Mutating a Minibinder Against a DUF5615 Family PIN-like Protein

The surface covered by this 78-residue minibinder consists of strands, helices and adjoining loops on its target, a DUF5615 family PIN-like protein from Cyanophyceae. Every structure and outcome here is computed, and none is measured.

Target sequence: MKLLFDENLSPKLPNRLNDLFPNSLHVRDVGMKATIDPVVWDYAKDNDLMIVSKDADMHDLSLVFGNPPKVIWIRLGNCSTSQVENLLRRSFDAIQFFMRMRIYRCLLCHNALTALDIFSRDR

Starting binder sequence: WYIFIDDGRTITIENAEDVVAFMKKLIGEVKNPSESMIKLLEKVAKEKDKLSDEELMDLFHKYLGLYAENVDEEEALQ

Computed backbone of the complex, before any changes:
């Protein structure tokens, strides 16, 4: 499974997740910093990448263009790179399931409960 | 929690009832569900009101892994 991290996420994530998500990229790694979303979309499609984004922009494109590529929408609010990394590690099986489903185009990962902290760390 | 979205349909997983419903949907797609998959569904369905959200999601993730293994095994038998 290969991911393309949008500009709003840390460019360190591909290396930090290389064990579970090898060959993942950040838009900065491919020269797409500040690139318009349709170009990023087509790149992910052509290179078999799943887009990971923190905001609605890629979800909105998914509504217009369908899949591929699939979109993982992370709604964590303010979060550290470690919190994003831990979410993706804990959600590996759900992401693998999502990737295998032909009909789904977007996986929303969210903290629907203020008491539910699926992104929490023991502190 | 997860929302799986396609062109006009969503599967929303936001509570224990949603998790159990989705697990039942998946096991119905498997020709020969493993004993582990059946037992985990029964455990979650029985205990859903007692499980914390974190515990529920951990068991749900385990179930998705068992589903993937079961599907891979069925493909190998073909």
């Amino acid at each position: 499974m290969k991911l393309l991290f949008d500009e709003n996420l840390s460019p360190k994530l591909p290396n930090r997740l290389n064990d579970l998500f090898p060959n993942s990229l950040h838009v900065r790694d491919v020269g797409m910093k500040a690139t318009i979303d349709p170009v990023v979309w087509d790149y992910a499609k052509d290179n078999d990448l799943m887009i990971v984004s923190k905001d609605a922009d890629m979800h909105d494109l998914s509504l217009v263009f369908g899949n591929p590529p699939k979109v993982i929408w992370i709604r964590l609010g303010n979060c550290s790179t470690s919190q994003v990394e831990n979410l993706l590690r804990r959600s590996f099986d759900a992401i693998q399931f999502f990737m295998r489903m032909r009909i789904y185009r977007c996986l929303l990962c969210h903290n629907a409960l203020t008491a539910l902290d699926i992104f929490s760390r023991d502190r | 929690w997860y929302i799986f979205i396609d062109d006009g349909r969503t599967i929303t997983i936001e509570n224990a009832e949603d998790v159990v419903a989705f697990m039942k949907k998946l096991i119905g797609e498997v020709k020969n569900p493993s004993e582990s998959m059946i037992k985990l569904l029964e455990k979650v369905a029985k205990e859903k009101d007692k499980l914390s959200d974190e515990e529920l999601m951990d068991l749900f993730h385990k179930y998705l892994g068992l589903y993937a293994e079961n599907v891979d095994e069925e493909e190998a038998l073909q």

The starting design, which has no reliable modelled position on the target, is the first running best. Every mutation is in the binder, and each mutant is made from the running best and compared with it.

The first mutation is H61N, in helix 3, where His61 has no contacts that can be assigned. The result is predicted to be a tighter binder and becomes the running best. Asn61 hydrogen bonds to the backbone of target Arg90 and Ala94 and rests against Ser91. Its compact amide probably suits this close approach to the target helix.

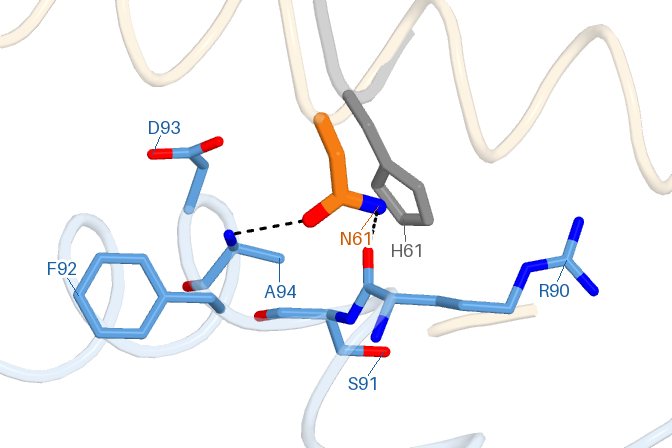
H61N beside target Arg90, Ser91 and Ala94, with the old side chain gray, the new one orange and target residues blue. Only one of the repeated predictions is pictured each time, with dashes for its possible hydrogen bonds; the text follows the consensus of the predictions, so the two can differ.

Next, D6E, N61W and G65R are examined together. Binder Asp6 lies against target Tyr104, Asn61 makes its backbone bonds, and Gly65 grazes target Asp93. Predicted binding is greatly diminished. The mutant cannot be placed reliably. Tryptophan lacks the amide, and two bulky residues may crowd the target helix, but no single mutation can be blamed.

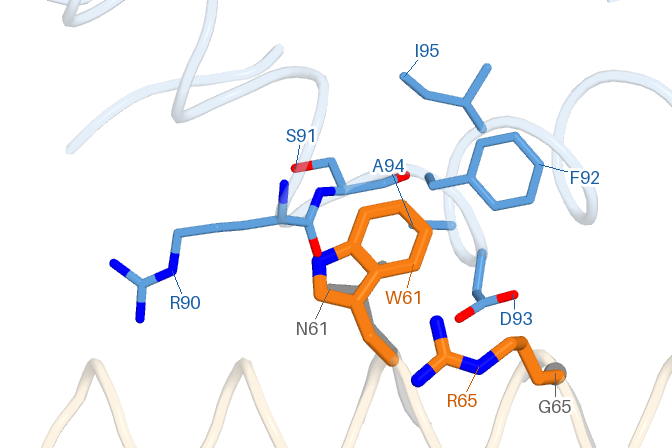
N61W and G65R overlaid on the earlier pose, beside target residues Arg90 to Ile95.

Another mutant combines D6G, D7E and D53E. Binder Asp6 touches target Tyr104, Asp7 forms a salt bridge with target Arg105, and Asp53 has no lasting contact. The predicted effect is an improvement, and all three are kept. Gly6 only brushes the target, Glu53 stays clear, and Glu7 trades the salt bridge for a backbone hydrogen bond with target Ile103. Glycine may let the end of strand 1 settle into this pairing.

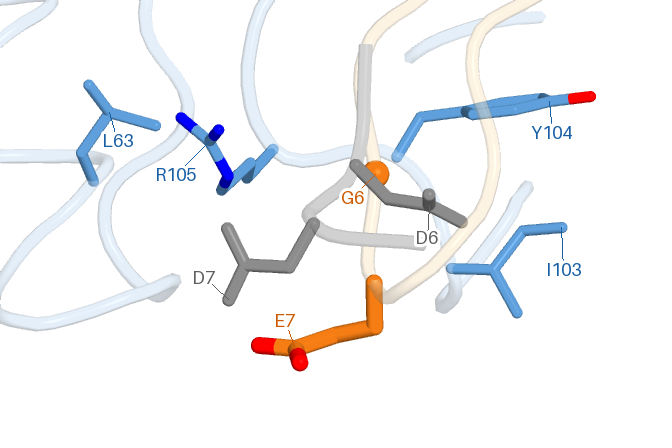
D6G and D7E near target Ile103, Tyr104 and Arg105.

W1P, Y2F and E7D follow. Binder Trp1 lies on target His110 and pairs with its backbone, as Glu7 pairs with target Ile103. Binder Tyr2 hydrogen bonds to target Ser91 and nestles among Ala94, Leu107 and Cys109. Carrying these mutations, the modelled complex appears far less stable. Pro1 and Asp7 preserve their contacts, while Phe2 keeps the packing but loses the Ser91 bond. The missing hydroxyl is a plausible, though unisolated, cause.

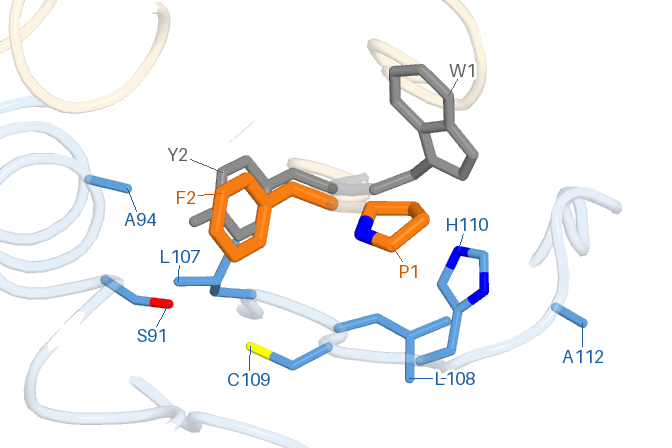
Y2F and W1P near target Ser91, Ala94, Leu107, Cys109 and His110.

Consider L26F, E53G and L64F. Binder Leu26 and Leu64 both rest on target Phe97, Leu64 also meets target Ala94, and Glu53 has no steady partner. If these mutations are introduced, binding is expected to weaken sharply. No dependable pose remains. Two extra rings may overfill the space around target Phe97, and glycine may destabilize helix 3.

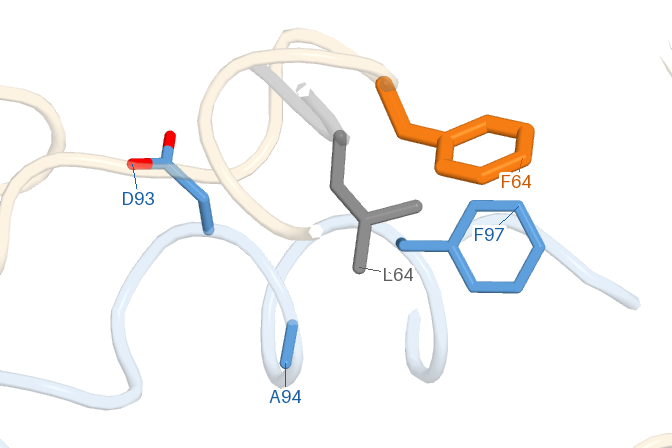
L64F overlaid on the earlier pose, with target Asp93, Ala94 and Phe97.

Y2N and I5L both alter strand 1. Binder Tyr2 bonds to target Ser91, while Ile5 pairs with the backbone of target Arg105 and Cys106 and touches the latter. With these mutations, the binder is predicted to hold the target much less firmly. Its placement becomes uncertain. Asparagine probably cannot fill the tyrosine's space, and leucine favors strands less than isoleucine does.

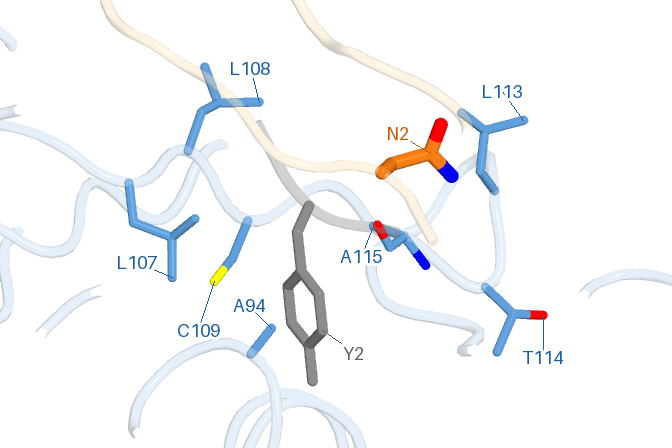
Y2N near target Ala94, Leu107, Leu108 and Cys109.

Now W1P is evaluated alone, replacing the tryptophan that lies on target His110. The result is predicted to be about as tight a binder as the running best, which stays unchanged. Pro1 retains both the packing and the backbone bond, so the large ring seems dispensable. This points to Y2F or E7D as the source of the earlier loss.

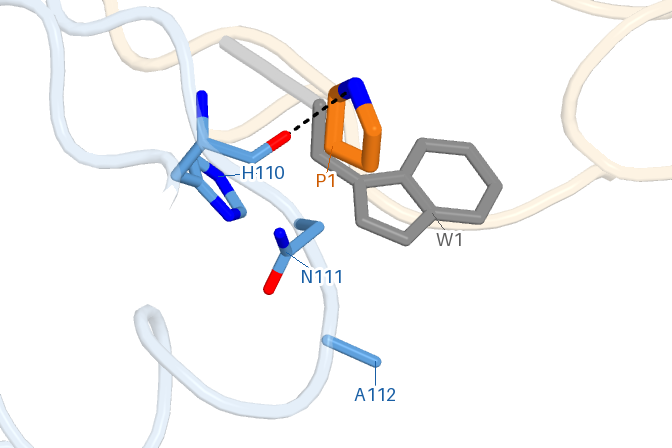
W1P beside target His110, Asn111 and Ala112.

Here Y2T, E53K and E54R are examined. Binder Tyr2 sits by target Ser91 and Leu107, Glu53 has no steady partner, and Glu54 forms a salt bridge with target Arg90. Predicted binding is severely diminished. The model finds no reliable placement. Threonine removes the ring and Arg54 would face a like charge, either of which could be responsible.

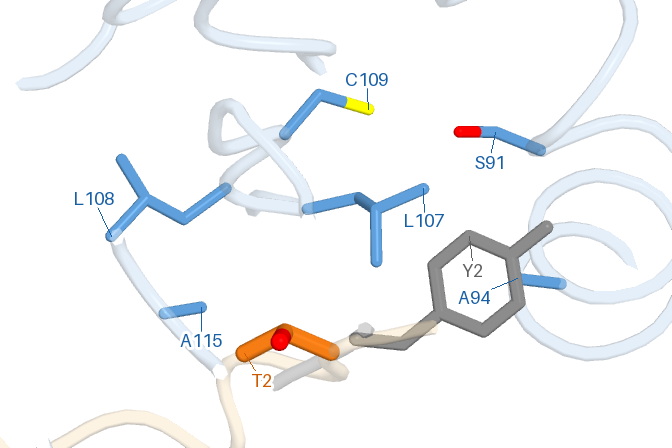
Y2T near target Ser91, Ala94, Leu107 and Cys109.

The next pair is G6Y and E54I. Binder Gly6 skims target Ile103, Tyr104 and Arg105, and Glu54 pairs with target Arg90. The effect on predicted binding is a reduction. Tyr6 packs against target Ile103 and Tyr104, but Ile54 scarcely reaches Arg90. Binder Glu7 loses its backbone bond, and Asn61 loses target Ser91 and Ala94. The new packing apparently cannot repay these lost interactions.

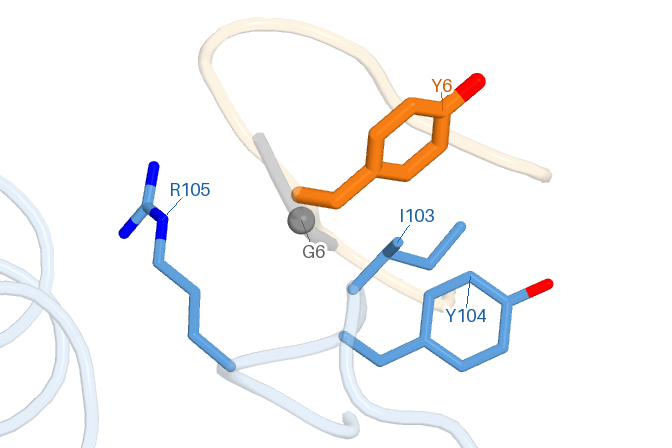
G6Y beside target Ile103, Tyr104 and Arg105.

F4L, R9E and A68V come together. Binder Phe4 contacts target Phe97, Phe98, Tyr104 and Leu107. Binder Arg9 grazes target Ile103 and Tyr104, and Ala68 grazes target Arg100. Carrying these mutations, the modelled complex appears more stable, and the mutant becomes the running best. Leu4 gives up target Phe97, but Val68 now covers it. Binder Glu9 hydrogen bonds to target Tyr104, and Glu75 gains a salt bridge with target Arg100. The gains may outweigh the smaller residue at position 4, though their shares are unknown.

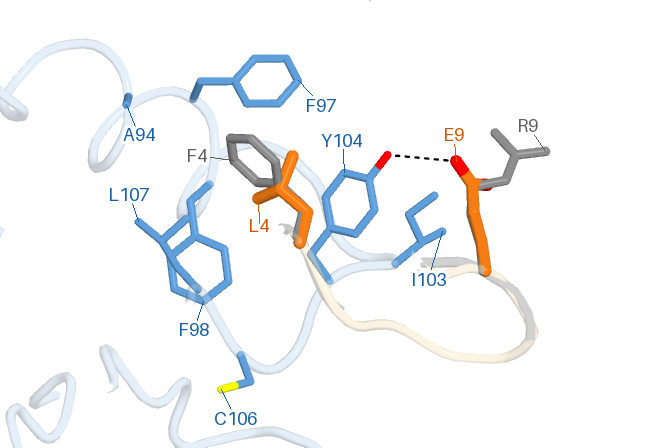
F4L and R9E near target Phe97, Phe98, Tyr104 and Leu107.

Now take L4D, E7A and N61Q. Binder Leu4 lies among target Phe98, Tyr104 and Leu107, while Glu7 and Asn61 bond to the target backbone. If these mutations are introduced, binding is expected to weaken greatly. No trustworthy pose is found. Burying a charge among hydrophobic residues is probably costly, and glutamine may be too long to reproduce the asparagine's bonds.

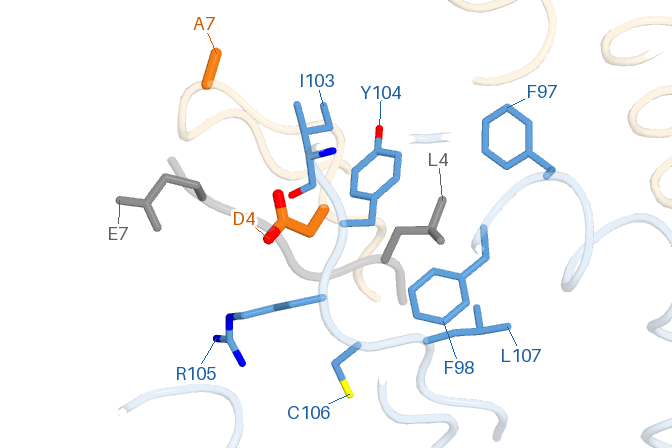
L4D and E7A overlaid on the earlier pose, near target Phe98, Ile103, Tyr104 and Leu107.

G6D alone restores the original residue where glycine lightly touches target Ile103 to Arg105. With it, the binder is predicted to hold the target less firmly. Asp6 packs against target Ile103 and Tyr104, and helix 3 gains contacts with target Arg100 and Met101. However, binder Trp1 loses its packing on target His110, Leu4 leaves target Phe98, and Glu7 loses its backbone bond, as it does with Tyr6. A side chain here seems to push strand 1 out of place.

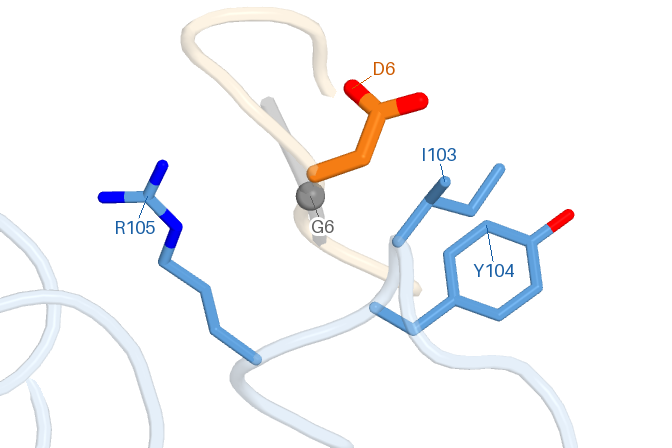
G6D beside target Ile103, Tyr104 and Arg105.

Y2V, E9F and E14K are evaluated next. Binder Tyr2, Glu9 and Glu14 hydrogen bond to target Ser91, Tyr104 and His110, respectively. The result is predicted to be a looser binder. Val2 only grazes target Leu107 and Leu108, Phe9 packs against target Ile103 and Tyr104, and Lys14 finds no steady partner. Despite some new packing elsewhere, binder Glu7 and Asn61 each lose a backbone bond. The loss of so many polar interactions, along with the tyrosine ring, probably explains the result.

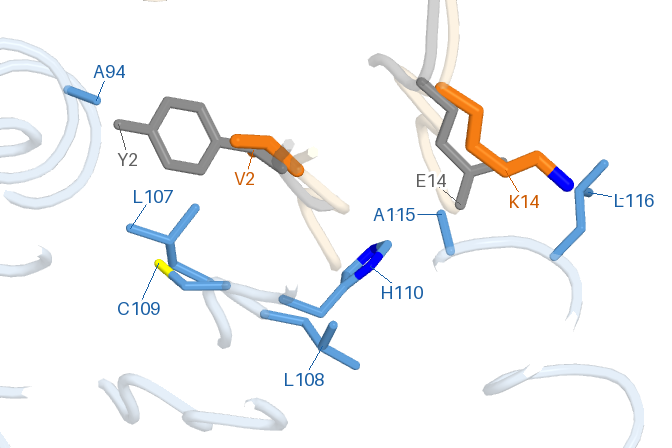
Y2V and E14K near target Leu107, Leu108, Cys109 and His110.

Here W1P is examined with I5Y. Binder Trp1 rests on target His110, and Ile5 on target Cys106. Predicted binding is enhanced, and both are carried forward. Tyr5 keeps the backbone pairing and extends its packing to target His59, Arg105 and Leu108. Binder Pro1 adds target Ala112, although Glu9 loses its hydrogen bond. Since W1P was neutral in an earlier background, the broad tyrosine ring is the likelier contributor.

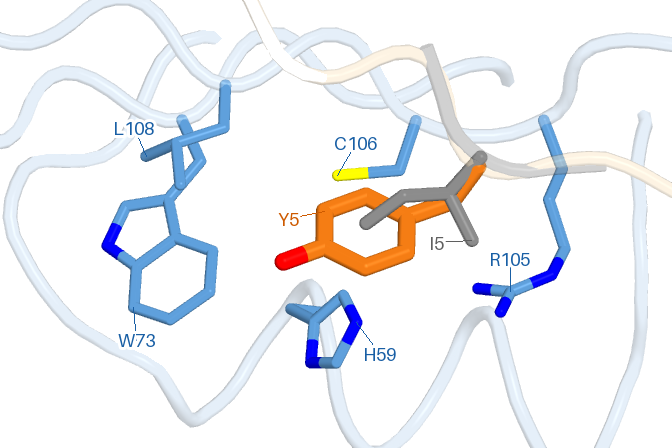
I5Y among target His59, Trp73, Arg105, Cys106 and Leu108.

D58E lengthens a binder side chain that forms a salt bridge with target Arg90. The effect on predicted binding is a large reduction. Glu58 makes no lasting contact and the binder shifts, losing the Glu54 bridge to target Arg90 and the Glu14 packing on target His110. The charge is unchanged, so the site appears to depend on aspartate's exact reach.

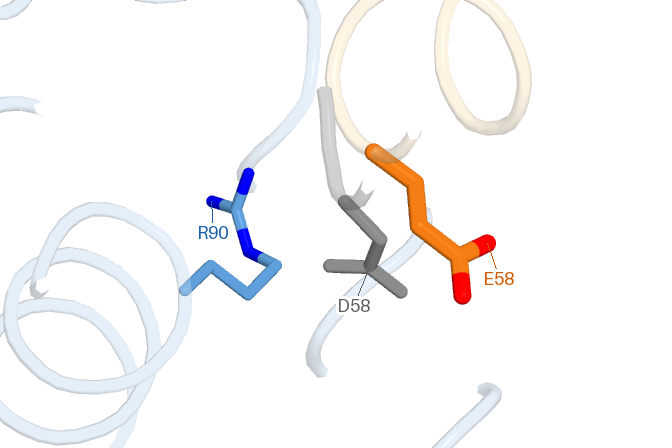
D58E beside target Arg90.

L4F is combined with Y63F and E69K. Binder Leu4 contacts target Phe98, Tyr104 and Leu107, whereas Tyr63 and Glu69 have no steady partners. Carrying these mutations, the modelled complex appears more stable, and all three are kept. Phe4 regains target Phe97, while Pro1 loses target Ala112. Better filling of the hydrophobic patch is a reasonable explanation, although Phe63 and Lys69, which also make no steady contact, could help indirectly.

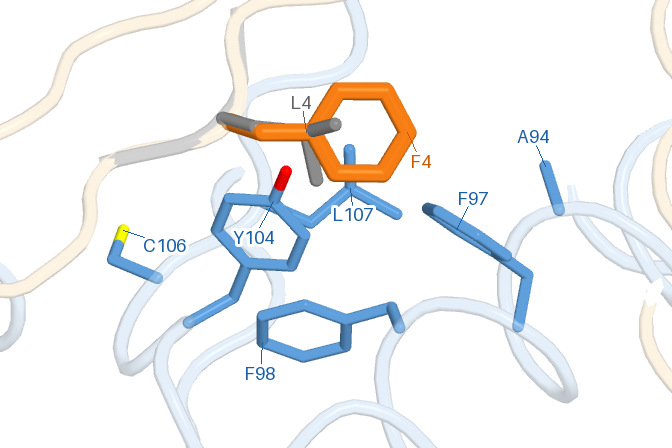
L4F among target Phe97, Phe98, Tyr104 and Leu107.

This mutant is the overall best, with a confidently modelled interface and predicted binding far better than the start. It carries W1P, I5Y, D6G, D7E, R9E, D53E, H61N, Y63F, A68V and E69K.

Final binder sequence: PYIFYGEGETITIENAEDVVAFMKKLIGEVKNPSESMIKLLEKVAKEKDKLSEEELMDLFNKFLGLYVKNVDEEEALQ

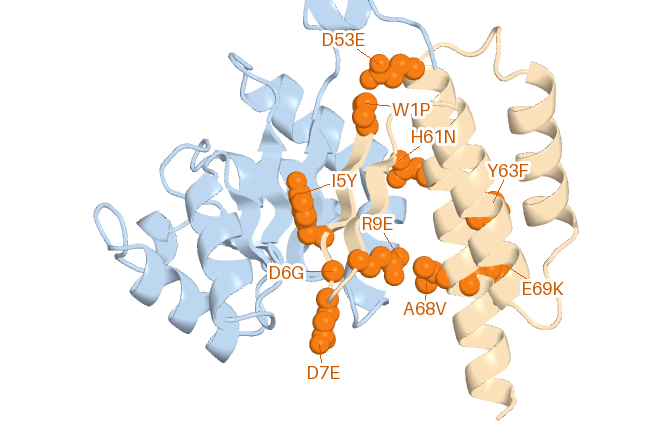
The final complex, with the target pale blue, the binder pale orange and side chains that differ from the start as orange spheres.

The predictions favor a binder whose first strand pairs with the target backbone from Ile103 to His110. On that strand they favor tyrosine at position 2 to reach target Ser91, a hydrophobic residue such as phenylalanine at 4, tyrosine at 5 to reach target His59, and glycine at 6. Position 1 accepts either tryptophan or proline. Target Phe97 is covered by binder Phe4, Phe22, Leu26, Leu64, Tyr67 and Val68. Polar residues complete the interface, with binder Asn61 bonding to the target helix backbone, Glu54 and Asp58 pairing with target Arg90, and Asp72 and Glu75 with target Arg100.

The clearest things to avoid, each tested alone, are aspartate at binder position 6 and glutamate at 58. On the weaker evidence of combined mutations, the predictions also disfavor replacing Tyr2, placing a charge at 4, removing the acid at 54, and enlarging the residues at 26, 61 or 64.